# Side-chain replacements in a nanobody against a Thiomicrorhabdus protein

The target was a gamma-glutamylcyclotransferase family protein from an unclassified Thiomicrorhabdus, possibly a single domain of it.

Target sequence: MNLFTYGSLMFPEVWQRVVRGNYASRKAYVSGMRRFAVKDELYPAVVEGKVEDRVDGVLYGGLNESDLMLLDVFEGDQYVRQTVTVTLEGGETTQAEVYVFKAQFRNLLEDRDWDAGQFGLQYLQEFIQREKDNFDLSRID

Starting nanobody, numbered sequentially along the chain: EVQLVESGGGVVQPGGSLRLSCVASRITFEGRTVAWYRQTPGNQRDWLATILEGDRTVYADSVKGRFTVSRDNAKNTVYLQMNSLRPEDTALYYCRDKGGNYWGQGTLVTVSS

Co-folded model of the target and the binder:
Amino acid sequence: MNLFTYGSLMFPEVWQRVVRGNYASRKAYVSGMRRFAVKDELYPAVVEGKVEDRVDGVLYGGLNESDLMLLDVFEGDQYVRQTVTVTLEGGETTQAEVYVFKAQFRNLLEDRDWDAGQFGLQYLQEFIQREKDNFDLSRID
Amino acid sequence: EVQLVESGGGVVQPGGSLRLSCVASRITFEGRTVAWYRQTPGNQRDWLATILEGDRTVYADSVKGRFTVSRDNAKNTVYLQMNSLRPEDTALYYCRDKGGNYWGQGTLVTVSS
Repeated sequence: MNLFTYGSLMFPEVWQRVVRGNYASRKAYVSGMRRFAVKDELYPAVVEGKVEDRVDGVLYGGLNESDLMLLDVFEGDQYVRQTVTVTLEGGETTQAEVYVFKAQFRNLLEDRDWDAGQFGLQYLQEFIQREKDNFDLSRID
Repeated sequence: EVQLVESGGGVVQPGGSLRLSCVASRITFEGRTVAWYRQTPGNQRDWLATILEGDRTVYADSVKGRFTVSRDNAKNTVYLQMNSLRPEDTALYYCRDKGGNYWGQGTLVTVSS
């Protein structure tokens, strides 16, 4: 199963703390969705948007069911998986799962995009520390 | 205020069983992600088991096959059934509601001959 990521899971430092397997990754985007920062959090969320809206991210391929369950545990109650069509570099499309923010939590979204570059440069280590219990929750050792 | 209260801990011999309960007040557990952890003095908390929406369950390798997490929505309670207990299972056991990041105070389990 393929997973399209658009937030903290795009970063190997986060991904490797959640899943046990090794998966190929490729740059991709999804149309018809918008990404927002989440109030008082370092992570983002996506919701359905206009047809012209686009979210850039990373596609991981061939996830086994066990790792998908660990990802479900990591993402928790605010998100639900949906199947979407993603577009790869070169224009090829494929189906993938994406974690979409539940409608009941939309009041937690700020009216601004989440800045992936800033996250990677400035907030990645703080995010890992804040989410320490969530990584421990998802570890198998 | 939201409270999680664990109970059911105690002293048990190796090979024995205990069932822990985590009762929530001021939130409804149905549909929420609730997890069990344990901790010994001077160590990190160890994740044990999680129950998700739709009562899907995930277990740490160290307890898989011995521990079972379940939920009773009518009692607003999550359980941890612990079988085939070993001395290394001796710890303070906590439940956690992930969405609200609420923790209980813990219940002590001692496995000793």

All structures and changes in binding reported here were computed predictions, and none was measured.

## p.Lys98Tyr

The first mutant put tyrosine at CDR3 position 98, where lysine had hydrogen-bonded to the backbone of target Phe74 and packed against Phe74 and Gly76. Following this replacement, predicted binding was reduced, and the starting design remained the baseline, the best design so far. No reliable pose emerged. A rigid ring probably could not reach that backbone as a flexible, positively charged side chain did.

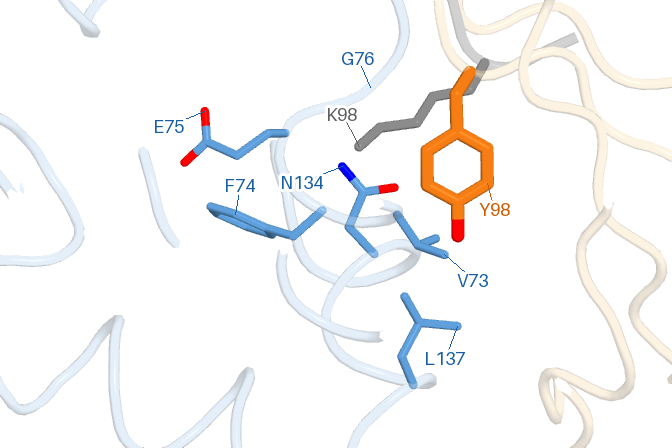
Binder p.Lys98Tyr near target Phe74, Gly76 and Asn134, with the old side chain gray, the new one orange and target residues blue. Only one of the repeated predictions is pictured each time, with dashes for its possible hydrogen bonds; the text follows the consensus of the predictions, so the two can differ.

## p.Leu52Arg

Leu52 in CDR2 rested against Asp72 and Val73 on a target helix. The p.Leu52Arg variant was predicted to bind worse and was dropped. Its placement on the target was uncertain. Although Asp72 offered an opposite charge, arginine may have been too polar to lie against Val73.

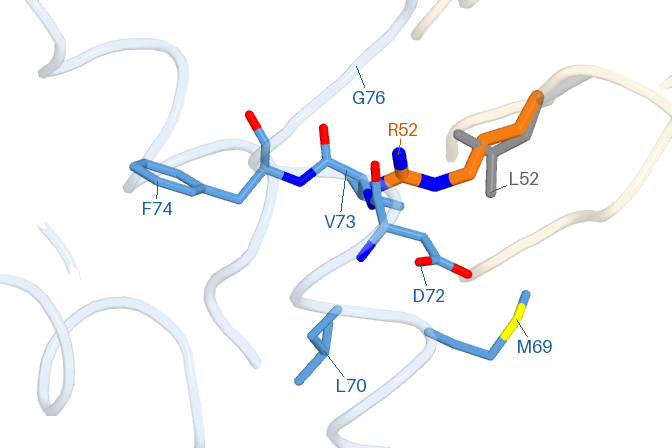
Binder p.Leu52Arg laid onto the earlier design's pose, near target Asp72 and Val73.

## p.Glu53Tyr

Glu53, also in CDR2, formed a salt bridge with target Lys102. With tyrosine there, the complex was expected to form less readily, so the baseline stood. The mutant had no dependable binding geometry, leaving it unclear whether the lost charge or the added bulk was responsible.

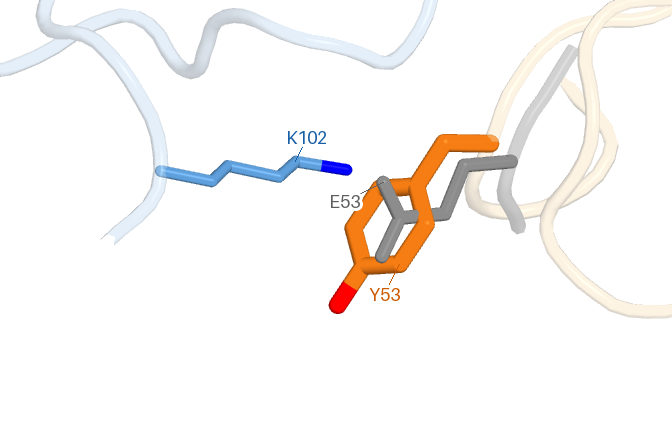
Binder p.Glu53Tyr beside target Lys102.

## p.Arg56Phe and p.Lys98Glu

This mutant replaced two positive residues: CDR2 Arg56, which made a salt bridge with target Asp72 while sitting near the like-charged Arg81, and Lys98, which bonded to the target's Phe74 backbone. The double form performed worse than the baseline in the prediction and was set aside. It could not be placed with confidence. Phenylalanine cannot form a salt bridge and glutamate cannot donate a hydrogen bond to a backbone carbonyl, so either could have contributed.

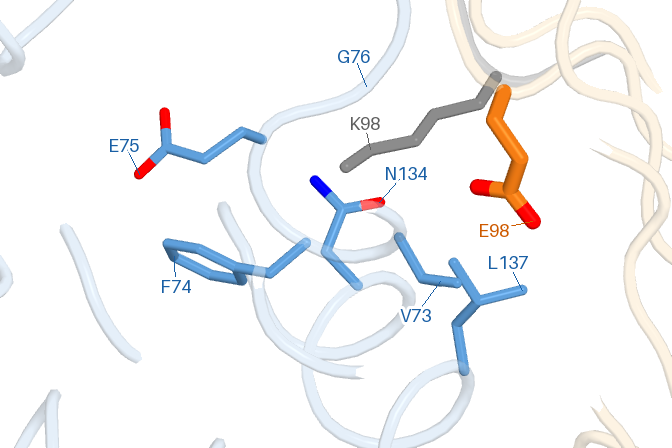
Binder p.Lys98Glu, from the double mutant laid onto the earlier design's pose, near target Phe74, Glu75 and Gly76.

## p.Arg56His

The p.Arg56His variant, built from the unchanged baseline, altered only the partner of target Asp72. It was the weaker predicted binder and was not kept. Its pose was unresolved. Histidine is shorter and mostly neutral, so it probably gave up the salt bridge, and any relief from repulsion by target Arg81 seemed not to compensate.

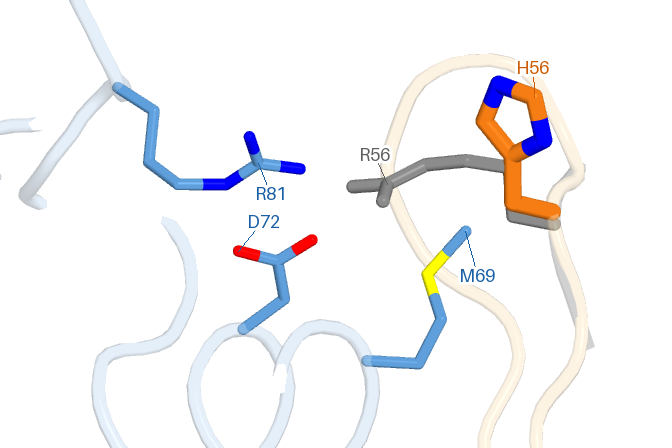
Binder p.Arg56His near target Met69, Asp72 and Arg81.

## p.Leu52Met and p.Lys98Arg

Methionine replaced the leucine lying on target Asp72 and Val73, and arginine replaced the lysine touching target Phe74 and Gly76. Following these replacements, predicted binding was enhanced, and this mutant became the baseline.

Met52 kept leucine's contacts and also reached target Met69. Arg98 hydrogen-bonded to the backbone of both target Val73 and Phe74 and packed against Gly76 and Asn134, while binder Val58 lost its packing on target Val73. Both replacements preserved the original chemistry with more reach, which plausibly helped, but neither could be credited alone.

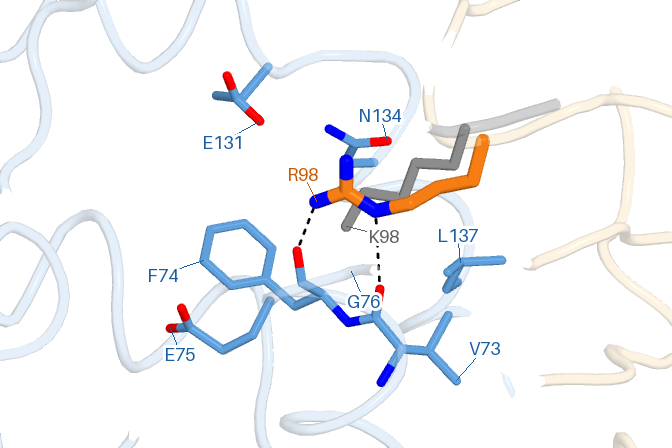
Binder p.Lys98Arg near target Val73, Phe74, Gly76 and Asn134.

## p.Arg56Val

Arg56 still paired with target Asp72 in the new baseline. The p.Arg56Val variant was predicted to bind far worse and was discarded. No convincing complex was modelled, presumably because valine had neither the length nor the charge to engage the aspartate.

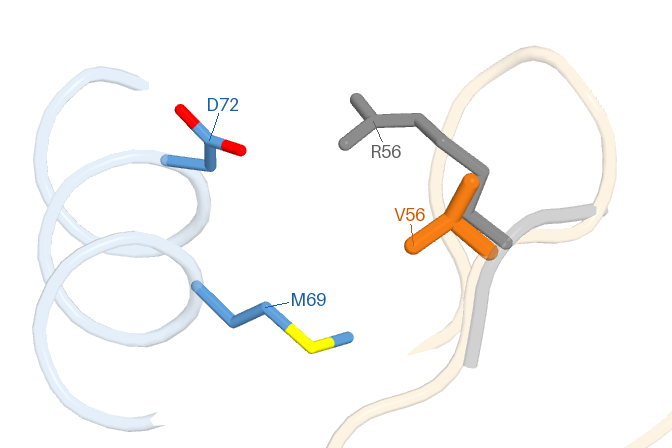
Binder p.Arg56Val near target Met69 and Asp72.

## p.Gly99Leu

Gly99 in CDR3 had no steady contact with the target. With leucine in its place, the complex was expected to form far more readily, and the replacement was carried forward.

Leu99 packed against target Asp77, Gln78 and Phe105, probably covering loop surface that glycine had left unused. Elsewhere, binder Arg56 gained packing on target Met69, and Val58 regained target Val73. The Glu53 salt bridge to target Lys102 disappeared, as did Arg96 packing on target Asp133 and the Arg98 bond to the target's Val73 backbone. Those contacts were apparently expendable in this arrangement.

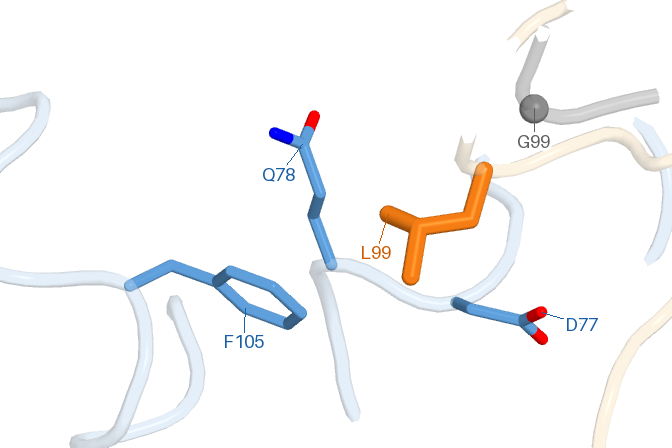
Binder p.Gly99Leu near target Asp77, Gln78 and Phe105.

## p.Val58Thr

Val58 in CDR2 packed against target Met69 and Val73. The p.Val58Thr form performed worse than the baseline in the prediction, so valine stayed. Thr58 only grazed target Met69, Leu70 and Val73. Threonine is nearly the same shape as valine, which suggested that swapping a methyl for a hydroxyl was unwelcome on this hydrophobic helix face.

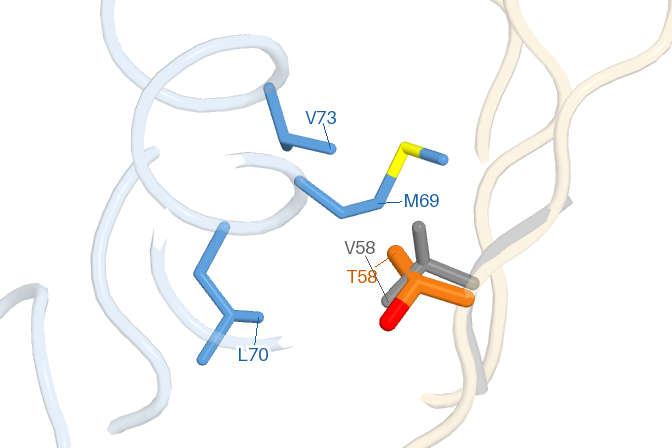
Binder p.Val58Thr near target Met69, Leu70 and Val73.

## p.Leu99Ala

The p.Leu99Ala variant trimmed the baseline side chain that lay against target Asp77, Gln78 and Phe105. It was by far the weaker predicted binder, and leucine was retained.

Ala99 merely brushed target Asp77, and binder Val58 lost target Val73. The three contacts that had vanished when leucine arrived all returned without rescuing the mutant, suggesting that nonpolar bulk at position 99 was worth more than they were.

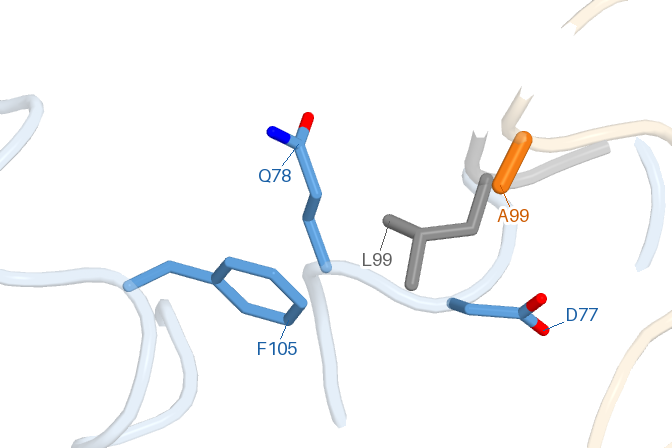
Binder p.Leu99Ala near target Asp77, Gln78 and Phe105.

## p.Arg56Ser

By now Arg56 packed on target Met69 as well as pairing with Asp72, still close to Arg81. Following p.Arg56Ser, predicted binding was sharply reduced, and the baseline was unchanged. The mutant had no trustworthy pose. Small polar serine had now failed alongside histidine and valine, pointing to a need for length and positive charge.

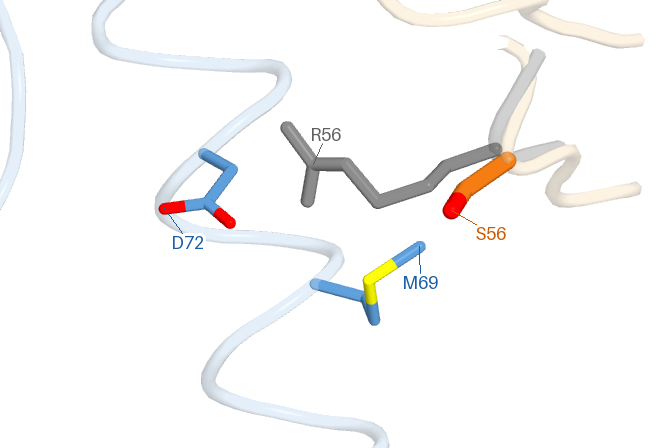
Binder p.Arg56Ser laid onto the earlier design's pose, near target Met69 and Asp72.

## p.Leu99His

Histidine took the place of the leucine contacting target Asp77, Gln78 and Phe105. This variant was predicted to bind far worse and was dropped. Its position on the target remained unsettled. Size alone seemed insufficient here, since a flat, polar ring did not substitute for leucine's aliphatic side chain.

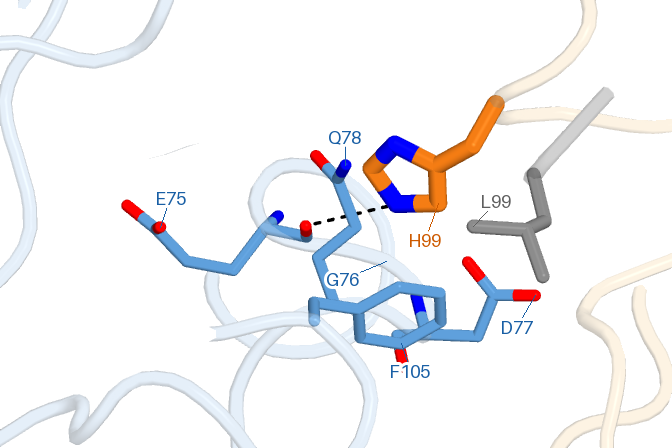
Binder p.Leu99His near target Asp77, Gln78 and Phe105.

## p.Thr57Ile

Thr57 in CDR2 made only glancing contact with target Met69. With isoleucine there, the complex was expected to form about as readily, and the baseline kept threonine. Ile57 was just as marginal to Met69, so its extra hydrophobicity probably had little to act on.

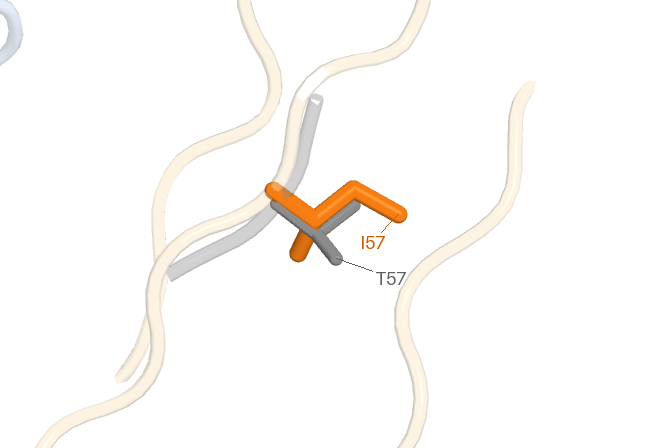
Binder p.Thr57Ile, with no target residue close enough to be drawn.

## p.Thr33Ser

Thr33 in CDR1 hydrogen-bonded to target Asp77 through both its backbone and its side chain. The p.Thr33Ser form performed better than the baseline in the prediction and succeeded it. Ser33 made the same bonds, so the contacts did not explain the gain. Losing the methyl may have let the hydroxyl settle more comfortably.

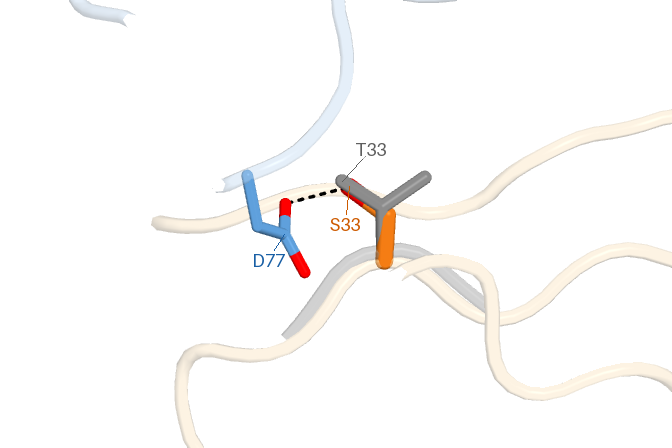
Binder p.Thr33Ser beside target Asp77.

## p.Arg96Gly

The p.Arg96Gly variant was built from the Ser33 baseline, removing a CDR3 side chain that hydrogen-bonded to target Asn134. It was much the weaker predicted binder and was rejected. No credible pose was found. Besides losing that bond, glycine may have loosened the base of the loop carrying Arg98 and Leu99.

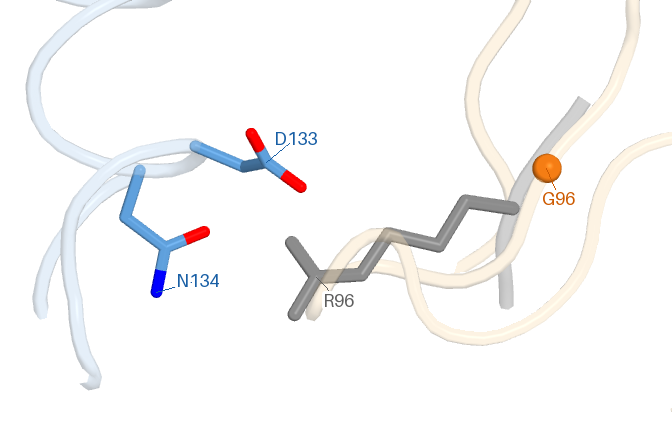
Binder p.Arg96Gly near target Asp133 and Asn134.

## p.Ser33Thr and p.Arg98Lys

This mutant restored two starting residues. Ser33 had been bonded to target Asp77, while Arg98 had bonded to the target's Phe74 backbone and Asn134 and packed against Gly76 and Asn134. Following the two replacements, predicted binding was reduced, so serine and arginine stayed.

Thr33 and Lys98 kept the hydrogen bonds, but Lys98 did not pack on target Asn134, and framework Trp47 lost target Leu70. Threonine had already ranked below serine at position 33, so this result could not establish a separate advantage for Arg98.

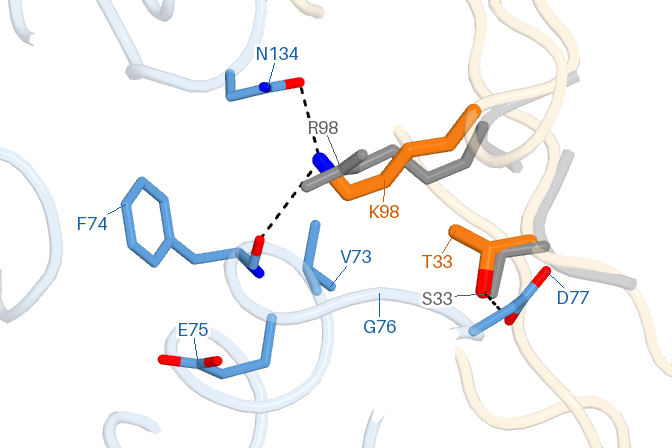
Binder p.Ser33Thr and p.Arg98Lys near target Phe74, Gly76, Asp77 and Asn134.

## p.Met52Ile

Met52 lay against target Asp72 and Val73 in the baseline. The p.Met52Ile variant was predicted to bind far worse and was not adopted. Ile52 hardly reached target Met69, Asp72 or Val73, and binder Trp47 again lost target Leu70. Isoleucine branches next to the backbone, which probably kept it from extending to the helix as methionine and leucine had.

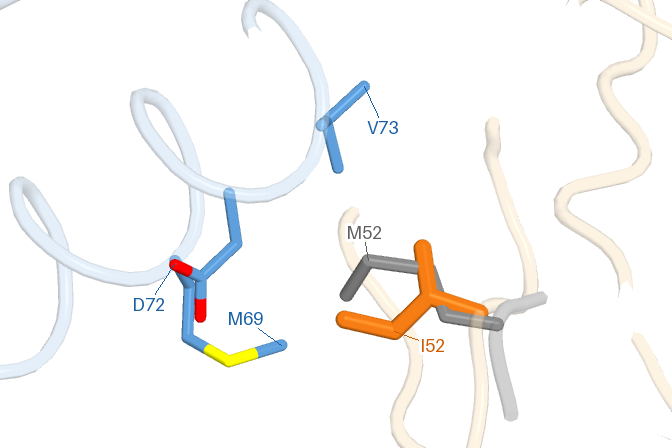
Binder p.Met52Ile near target Met69, Asp72 and Val73.

## The best design

The best design carried p.Thr33Ser, p.Leu52Met, p.Lys98Arg and p.Gly99Leu. It was predicted to bind far better than the starting nanobody, with a confidently modelled interface.

Its sequence was: EVQLVESGGGVVQPGGSLRLSCVASRITFEGRSVAWYRQTPGNQRDWLATIMEGDRTVYADSVKGRFTVSRDNAKNTVYLQMNSLRPEDTALYYCRDRLGNYWGQGTLVTVSS

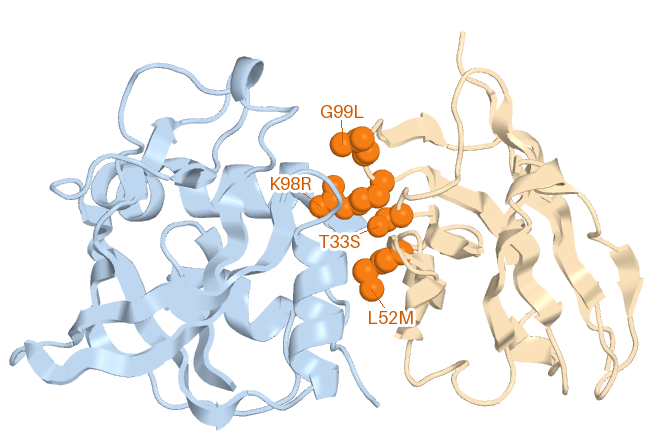
The whole final complex, with the target pale blue, the binder pale orange and side chains that differ from the start as orange spheres.

## What this target wanted from a binder

On the target helix bearing Met69, Leu70 and Val73, the predictions favored nonpolar cover: flexible methionine at binder position 52 and valine at 58, alongside Trp47 and Thr50. They also favored long, positive Arg56 against target Asp72, despite nearby Arg81.

At the target's Asp77, Gln78 and Phe105, they favored leucine at binder position 99, which gave the largest predicted gain, and serine's small hydroxyl side chain at 33. Toward target Asn134 and the Phe74 backbone, they favored long, positive hydrogen-bond donors, arginines 96 and 98 in the best design. Framework Tyr37 and Trp103 met target Asp133, and Asp61 paired with target Arg20, but these were never varied.

The replacements to avoid, by these predictions, were arginine or isoleucine at binder position 52, tyrosine at 53 or 98, shorter neutral residues at 56, threonine at 58, glycine at 96, and tiny or polar residues at 99. Extra hydrophobicity at the peripheral position 57 brought no predicted benefit.